# Substitutions in a nanobody against alpha-fetoprotein

Target, an albumin domain of human alpha-fetoprotein: KELRESSLLNQHACAVMKNFGTRTFQAITVTKLSQKFTKVNFTEIQKLVLDVAHVHEHCCRGDVLDCLQDGEKIMSYICSQQDTLSNKITECCKLTTLERGQCIIHAENDEKPEGLSPNLNRFLGDRDFNQFSSGEKNIFLASFVHEYSRRHPQLAVSVILRVAKGYQELLEKCFQTENPLECQDKGEEELQ

Starting nanobody binder, numbered sequentially along the chain: EVQLVESGGRLVRTGGSLRLSCAASGRTFSNDVIGWFRQAPGKEREVVAAIAPSPGRTWHADFVKGRFTISRDNAKNTVYLQMNSLKPEDTAVYYCAALVRKPPYGRLWIYWGQGTQVTVSS

A model of the two together, with the target as the first chain:
């Protein structure tokens, strides 16, 4: 009585974490969750991303019971909040087995909220990016990825990550110039 | 070939107790996470409890906490589900399952038993 496949463990996630590190995995996860739950703020998305990364660390180490427990905990939380997260996961949340997580992962992304501009003009504002600590840079860039992703729930993850990389490079360049705001304005037009 | 065999399911009255057993043939449970699942008519299969190879590490679903207890006897290669304070809502086919991660980067494999019927009468 063997099932060849279970949805509990994401094998691609383990390869990503091993080969590219936890930061890359978290960037991908911010993108995917922000596209799936387009009405959710960055603080809630970031909490979910950290919990997802923690579960995958246990699962990738082969801690099967912890993987089961933590995975069910996250999916139970998501389903308890489905009214605020997305109406696309209602049927998935009726599943109470190991399959619920995979159902949610494959569910349609939510629609872009009404009234959101497709562009993020002057997202950093007048803050000096080069004065940010490494941690502050990471959090800020994650917030950009979140806001961009929720505006573009239909774009491929790789496209969004390329835009985010371009934005990071733009900020690094612009805050070495005499007029960072003008530099940002021109560069942001090019990213579009 | 690995076979998981559940036994002990029967008709019991509300408030009664029952112990289910899960034995493996051709496989030693001592290195596996073993779970009990149940499926009521018209509903999806749901996880009830799980037990790790490490002593003392168990998990129970909230809907059975305080009433059901999973345990293992490695000498007998058997996992048990002690079910107390049974309710009509506990009526279901109960399945034993071994949850195994096959290396490297293998998917989680679930080996199911055939199931044993538990019926709780009013």
């Amino acid at each position: 009585k063997e099932l060849r496949e279970s949805s509990l463990l994401n094998q691609h996630a383990c390869a990503v974490m091993k080969n590219f590190g936890t930061r890359t995995f978290q960037a991908i996860t911010v993108t995917k969750l922000s596209q799936k739950f387009t009405k959710v703020n960055f603080t809630e998305i970031q909490k979910l991303v950290l919990d997802v990364a923690h579960v995958h660390e246990h699962c990738c180490r082969g801690d099967v019971l912890d993987c089961l427990q933590d995975g069910e905990k996250i999916m139970s939380y998501i389903c308890s909040q489905q009214d605020t997260l997305s109406n696309k996961i209602t049927e998935c949340c009726k599943l109470t087995t190991l399959e619920r997580g995979q159902c949610i992962i494959h569910a349609e992304n939510d629609e872009k909220p009404e009234g959101l501009s497709p562009n993020l003009n002057r997202f950093l504002g007048d803050r000096d990016f080069n004065q940010f600590s490494s941690g502050e840079k990471n959090i800020f860039l994650a917030s950009f990825v979140h806001e961009y992703s929720r505006r573009h729930p239909q774009l491929a993850v790789s496209v969004i990550l390329r835009v985010a990389k371009g934005y990071q490079e733009l900020l690094e360049k612009c805050f070495q110039t005499e007029n960072p705001l003008e530099c940002q304005d021109k560069g942001e037009e090019e990213l579009q | 070939e690995v076979q998981l065999v559940e036994s002990g399911g029967r008709l019991v009255r509300t408030g009664g107790s029952l112990r289910l057993s899960c034995a493996a043939s051709g496989r030693t449970f001592s290195n596996d996470v073993i779970g009990w699942f149940r499926q009521a008519p018209g509903k999806e299969r749901e996880v009830v409890a799980a037990i790790a190879p490490s002593p003392g590490r168990t998990w129970h679903a909230d809907f059975v906490k305080g009433r059901f207890t999973i345990s293992r006897d490695n000498a007998k290669n058997t996992v048990y589900l002690q079910m107390n304070s049974l309710k009509p809502e506990d009526t279901a086919v109960y399945y034993c399952a071994a949850l195994v991660r096959k290396p490297p980067y293998g998917r989680l494999w679930i080996y199911w038993g055939q199931g044993t019927q538990v019926t709780v009468s009013s």

All structures and outcomes here are a prediction model's view of the interface, not laboratory measurements.

1. Q: What follows from changing alanine 52 to methionine in the binder's CDR2?

A: The variant ranks just as poorly as the starting design, which remains the running best. The model cannot place either one reliably on the target, so there are no contacts to interpret.

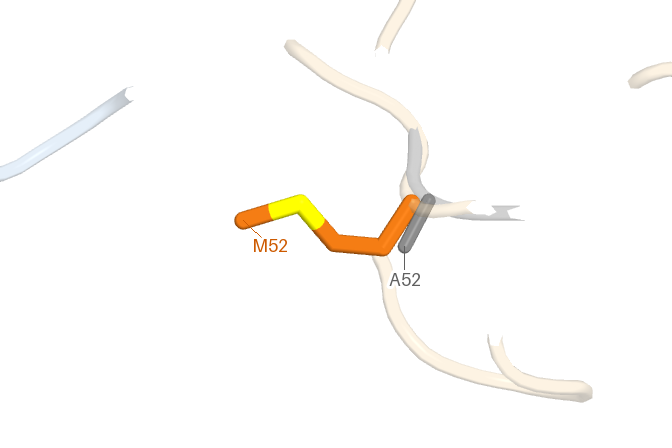
Alanine 52 to methionine, with the old side chain gray and the new one orange; target residues, blue in the close-ups, are too distant to appear. In every panel, a dashed line is a polar contact in that particular model; only those that persist from model to model count as bonds in the text.

2. Q: How does the binder fare with arginine 101 to phenylalanine, tryptophan 109 to leucine and isoleucine 110 to valine, all in CDR3?

A: It ranks better and becomes the running best. A defined binding position emerges, with Phe101 against target Leu9, Cys60, Arg61 and Gly62. Binder Leu109 rests on Leu3 and Glu5 of the target's N-terminal strand, while Val110 forms a backbone-to-backbone hydrogen bond with Arg4 of that strand. Strand pairing and aromatic packing plausibly anchor the loop, though no substitution can be credited alone.

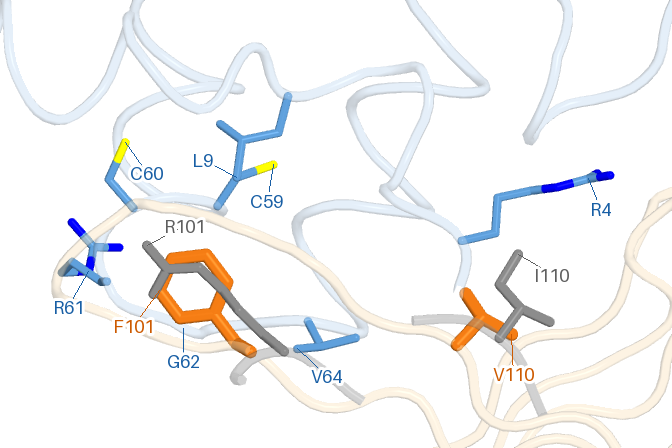
Arginine 101 to phenylalanine and isoleucine 110 to valine, with target residues including Arg4, Leu9, Cys60 and Gly62.

3. Q: What about valine 33 to alanine in CDR1, alanine 52 to asparagine in CDR2 and arginine 107 to threonine in CDR3?

A: The combination is expected to hurt and is dropped. In the running best, Val33 and Ala52 meet target Val64 and Leu65 respectively, and Arg107 makes a salt bridge to target Glu5 and a hydrogen bond to target Gln11. With all three replaced, the model no longer settles on a placement, and the blame cannot be apportioned.

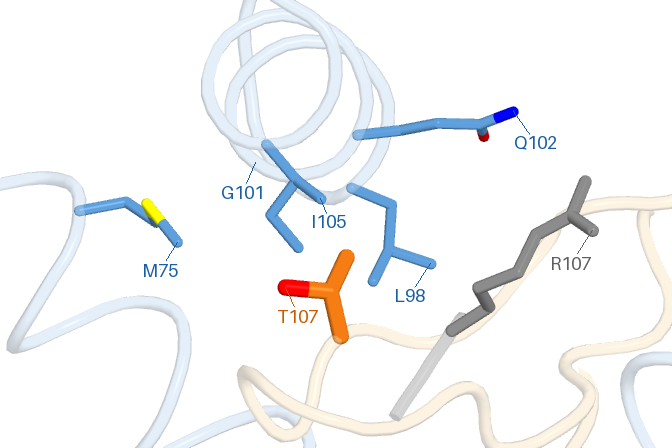
Arginine 107 to threonine, with the old binder overlaid on the new pose near target Met75, Leu98 and Gln102.

4. Q: Suppose CDR3 takes proline 104 to lysine, tyrosine 105 to arginine, glycine 106 to isoleucine and arginine 107 to threonine. What happens?

A: Predicted binding is greatly improved, and all four pass into the running best. Where Gly106 only grazed target Leu9 and Cys14, Ile106 nestles against target Cys14 and Cys60. Arg105 gains a backbone hydrogen bond to target Gln11. Thr107 also touches Gln11 but gives up arginine's salt bridge and hydrogen bond, and Lys104, like the proline, has no lasting contact. The added hydrophobic bulk at 106 is a likely contributor, although this variant does not isolate it.

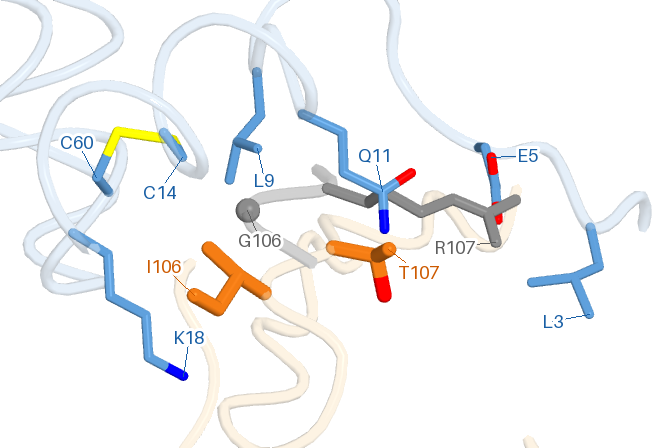
Glycine 106 to isoleucine and arginine 107 to threonine, with target residues including Glu5, Gln11, Cys14 and Cys60.

5. Q: What does proline 53 to tryptophan do in CDR2?

A: Predicted binding is essentially unchanged, so the running best stands. Neither residue engages the target consistently, which suggests that the large ring has nothing to grip here.

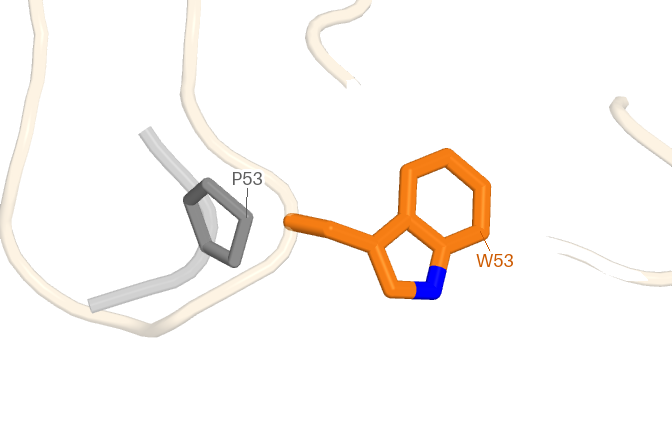
Proline 53 to tryptophan, with no target residue near enough to show.

6. Q: What if proline 53 to tryptophan comes with leucine 108 to methionine and leucine 109 to tyrosine in CDR3?

A: The set ranks about level with the running best and is not kept. Met108 preserves the backbone pairing with target Ser6 and the packing against target Leu8, Leu9 and Val64. Tyr109 covers target Leu3 and Glu5 as leucine did. Both positions seem to accept another sizeable side chain that serves the same partners.

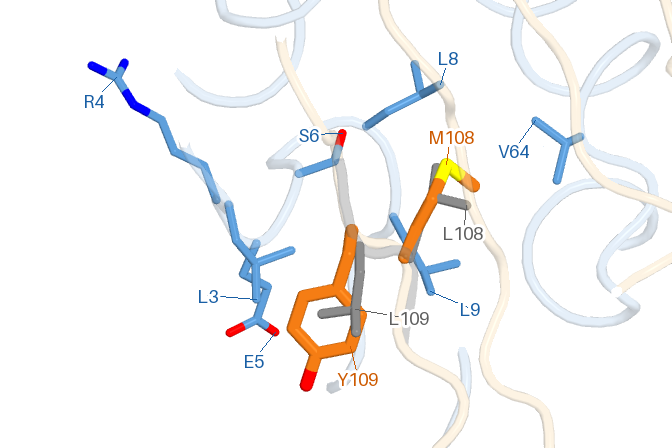
Leucine 108 to methionine and leucine 109 to tyrosine, beside target Leu3 through Ser6, Leu8, Leu9 and Val64.

7. Q: How does alanine 52 to asparagine do by itself?

A: It ranks worse, and alanine stays. Both residues lie against target Leu65, but a polar amide is probably a poorer neighbour for leucine than a methyl group. Elsewhere, binder Leu108 loses its backbone hydrogen bond with target Ser6.

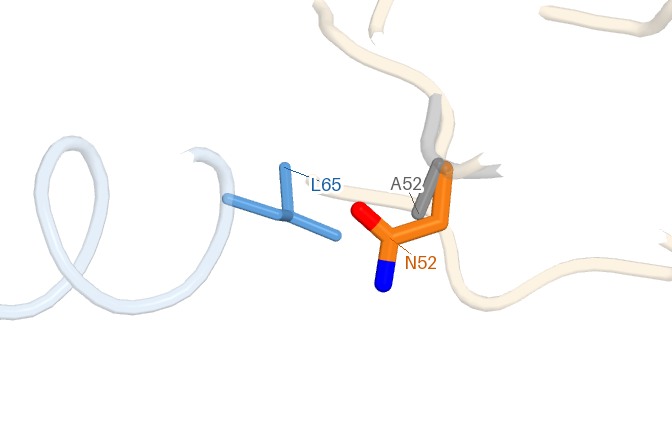
Alanine 52 to asparagine, next to target Leu65.

8. Q: What is the effect of phenylalanine 101 to tyrosine in CDR3?

A: It is predicted to be tolerated, with no real gain, and is not carried forward. The ring still meets target Leu9 and Gly62, now reaches Val64, and trades packing against Cys60 and Arg61 for a hydrogen bond to the Cys60 backbone. These exchanges appear to balance out.

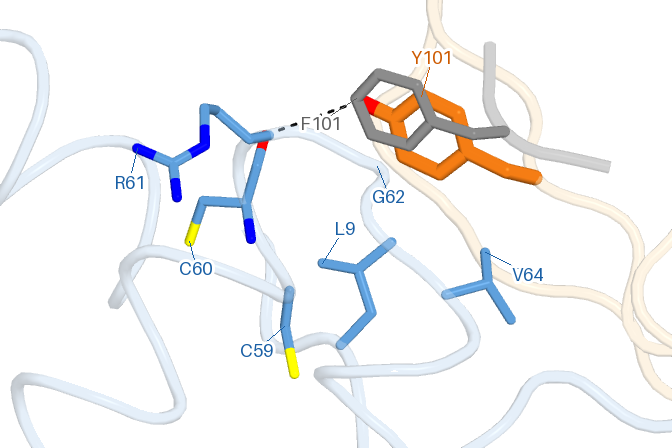
Phenylalanine 101 to tyrosine, among target Leu9, Cys59 through Gly62, and Val64.

9. Q: Where does arginine 57 to valine, in CDR2, leave the binder?

A: It is far less likely to bind, by the model, so arginine is retained. Arg57 lies along target Leu65 and forms a salt bridge with target Asp66. Short, uncharged valine cannot make that bridge and hardly reaches Leu65, a double loss that probably explains the drop.

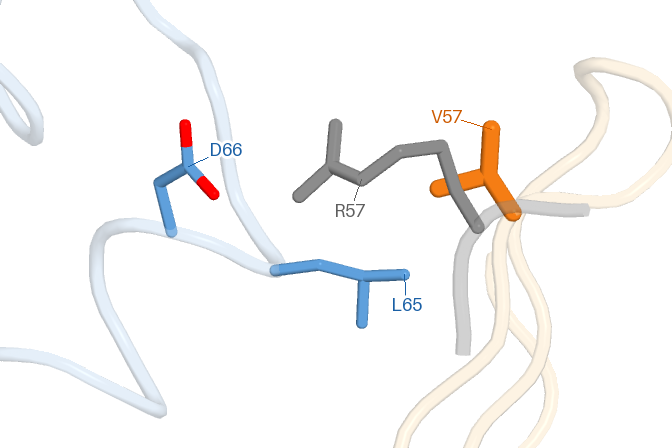
Arginine 57 to valine, with target Leu65 and Asp66.

10. Q: Across the three CDRs, what comes of valine 33 to tryptophan, tryptophan 59 to glutamate, leucine 108 to tryptophan and tyrosine 111 to threonine?

A: The ranking is about the same, and the running best holds. The binder docks differently, however. Trp33 keeps valine's contact with target Val64, while position 59 leaves target Leu68, Gln69 and Glu72 to hydrogen-bond with the backbone of Val64 and Leu65. Trp108 loses the pairing with target Ser6 and sits on target Val64, Cys67 and Leu68, and Thr111 lets go of target Leu3. In a different arrangement, these changes say little about what each would do alone.

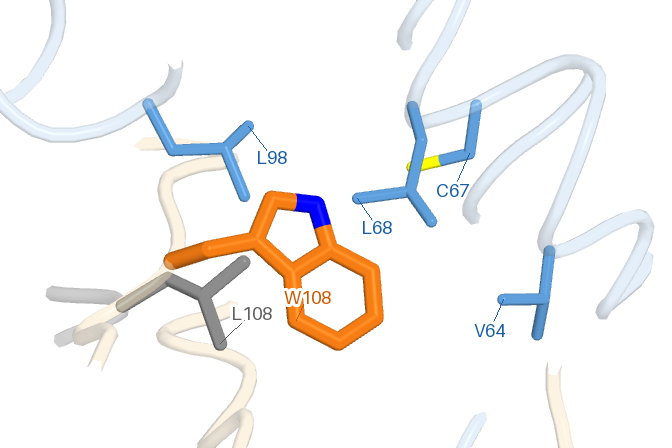
Leucine 108 to tryptophan, with the old binder overlaid on the new pose beside target Val64, Cys67, Leu68 and Leu98.

11. Q: How does the model judge tyrosine 111 to lysine, at the end of CDR3?

A: Predicted binding is sharply reduced, and the variant is set aside. Tyr111 leans on target Leu3, whereas lysine only brushes it. The binder also shifts, separating its framework Phe37 from target Leu98. A slim, flexible chain may be a poor replacement for the flat ring.

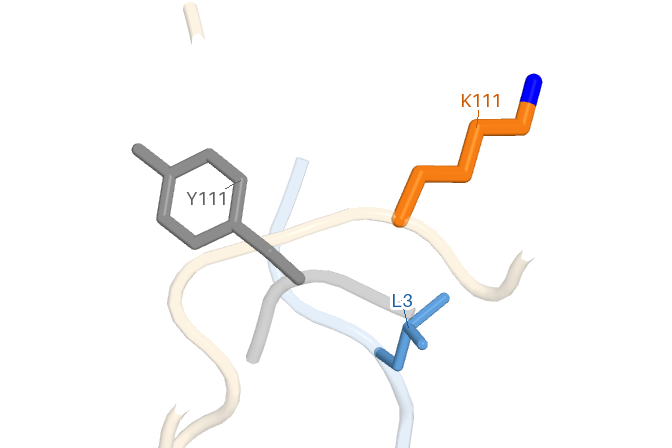
Tyrosine 111 to lysine near target Leu3, with the old binder overlaid on the new pose.

12. Q: How does it judge tyrosine 111 to arginine?

A: This substitution is expected to help, and it joins the running best. Arg111 keeps the contact with target Leu3 and adds target Lys1. Elsewhere, binder Glu44 and Arg57 gain salt bridges to target Arg4 and Asp63 respectively, and binder Val47 meets target Leu98, although Phe101 leaves target Leu9 and Cys60. Given the lysine result, positive charge alone cannot explain the gain. Arginine's flat guanidinium group may pack more as a ring does.

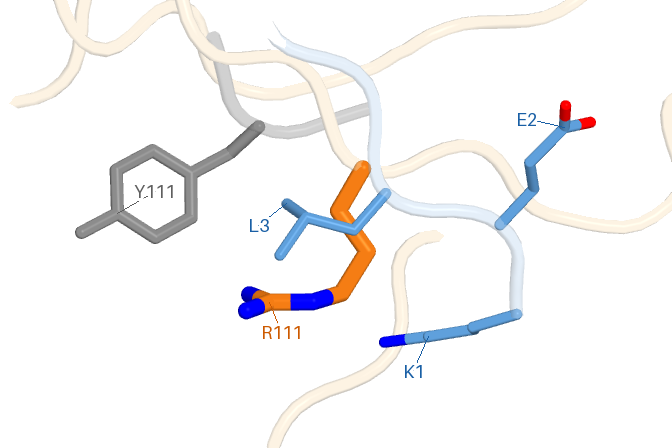
Tyrosine 111 to arginine, with target Lys1, Glu2 and Leu3.

13. Q: What results from combining alanine 52 to asparagine, isoleucine 106 to glycine and arginine 111 to tyrosine?

A: The variant ranks far worse and is discarded. Ile106 pairs its backbone with target Leu8 and fits among target Leu9, Cys14, His56 and Cys59, whereas glycine makes only glancing contacts. Asn52 still meets target Leu65, and Tyr111 touches target Lys1 but not Leu3. The binder shifts, and its Glu44 and Arg45 lose their salt bridges to target Arg4 and Glu2. Asn52 and Tyr111 are each disfavored separately, so glycine's share is uncertain.

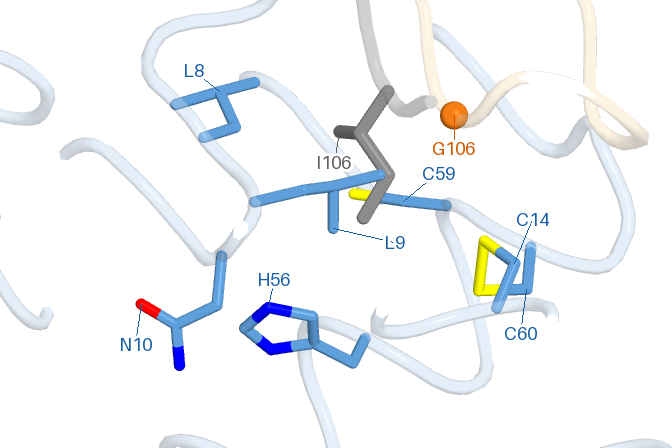
Isoleucine 106 to glycine, with target residues including Leu8, Leu9, Cys14, His56 and Cys59.

14. Q: What happens with isoleucine 106 to phenylalanine alone?

A: It is predicted to be severely damaging, and isoleucine remains. The model loses any dependable placement of the binder, leaving no new contacts to examine. Since both residues are hydrophobic, shape is the likely issue: the site around target Leu9 and Cys14 may not accommodate a rigid, larger ring.

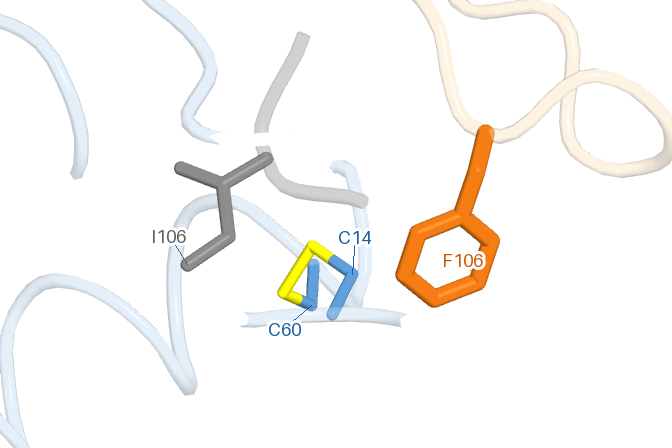
Isoleucine 106 to phenylalanine, with the old binder overlaid on the new pose near target Cys14 and Cys60.

15. Q: How does the binder respond to phenylalanine 101 to tyrosine, lysine 102 to aspartate, arginine 105 to tyrosine and isoleucine 106 to glycine in CDR3?

A: Predicted binding falls steeply, and the running best is unchanged. Beforehand, Phe101 contacts target Cys59, Gly62, Val64 and Cys67, Lys102 skims target Glu5, Arg105 rests on target Gln11, and Ile106 occupies its site by target Cys14. Afterwards, no clear docking remains. Tyr101 was tolerated earlier and Gly106 recurs from variant 13, so losing isoleucine is a reasonable but unproven suspect.

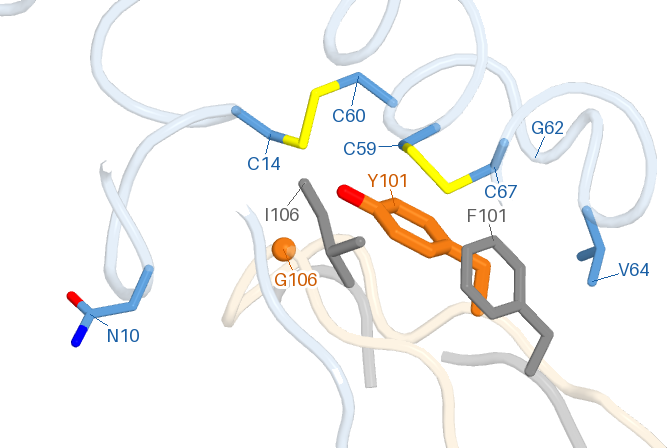
Isoleucine 106 to glycine and phenylalanine 101 to tyrosine, with target residues including Cys14, Cys59, Gly62, Val64 and Cys67.

The overall best is variant 12, which also carries the substitutions of variants 2 and 4. It ranks far better than the start, and its predicted interface is moderately confident.

Final sequence: EVQLVESGGRLVRTGGSLRLSCAASGRTFSNDVIGWFRQAPGKEREVVAAIAPSPGRTWHADFVKGRFTISRDNAKNTVYLQMNSLKPEDTAVYYCAALVFKPKRITLLVRWGQGTQVTVSS

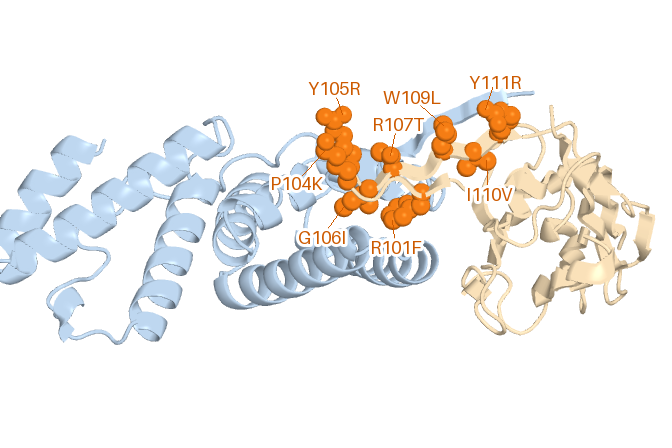
The final complex, with the target pale blue, the binder pale orange and side chains that differ from the start as orange spheres.

For this target, the predictions favor a CDR3 that runs along the N-terminal strand, with binder Ile106, Leu108, Val110 and the adjoining Trp112 pairing backbones with target Leu8, Ser6, Arg4 and Glu2. They favor a branched aliphatic isoleucine at binder position 106, an aromatic ring at 101 and arginine at 111. Facing the target's surface from Asp63 to Asp66, they prefer a small nonpolar residue at 52 and a long, positive arginine at 57. The binder's framework adds salt bridges through Glu44 and Arg45 and hydrophobic packing through Phe37 and Val47, while positions 53, 108 and 109 allow some latitude. By the model, the choices to avoid are asparagine at 52, valine at 57, lysine at 111, and phenylalanine or probably glycine at 106.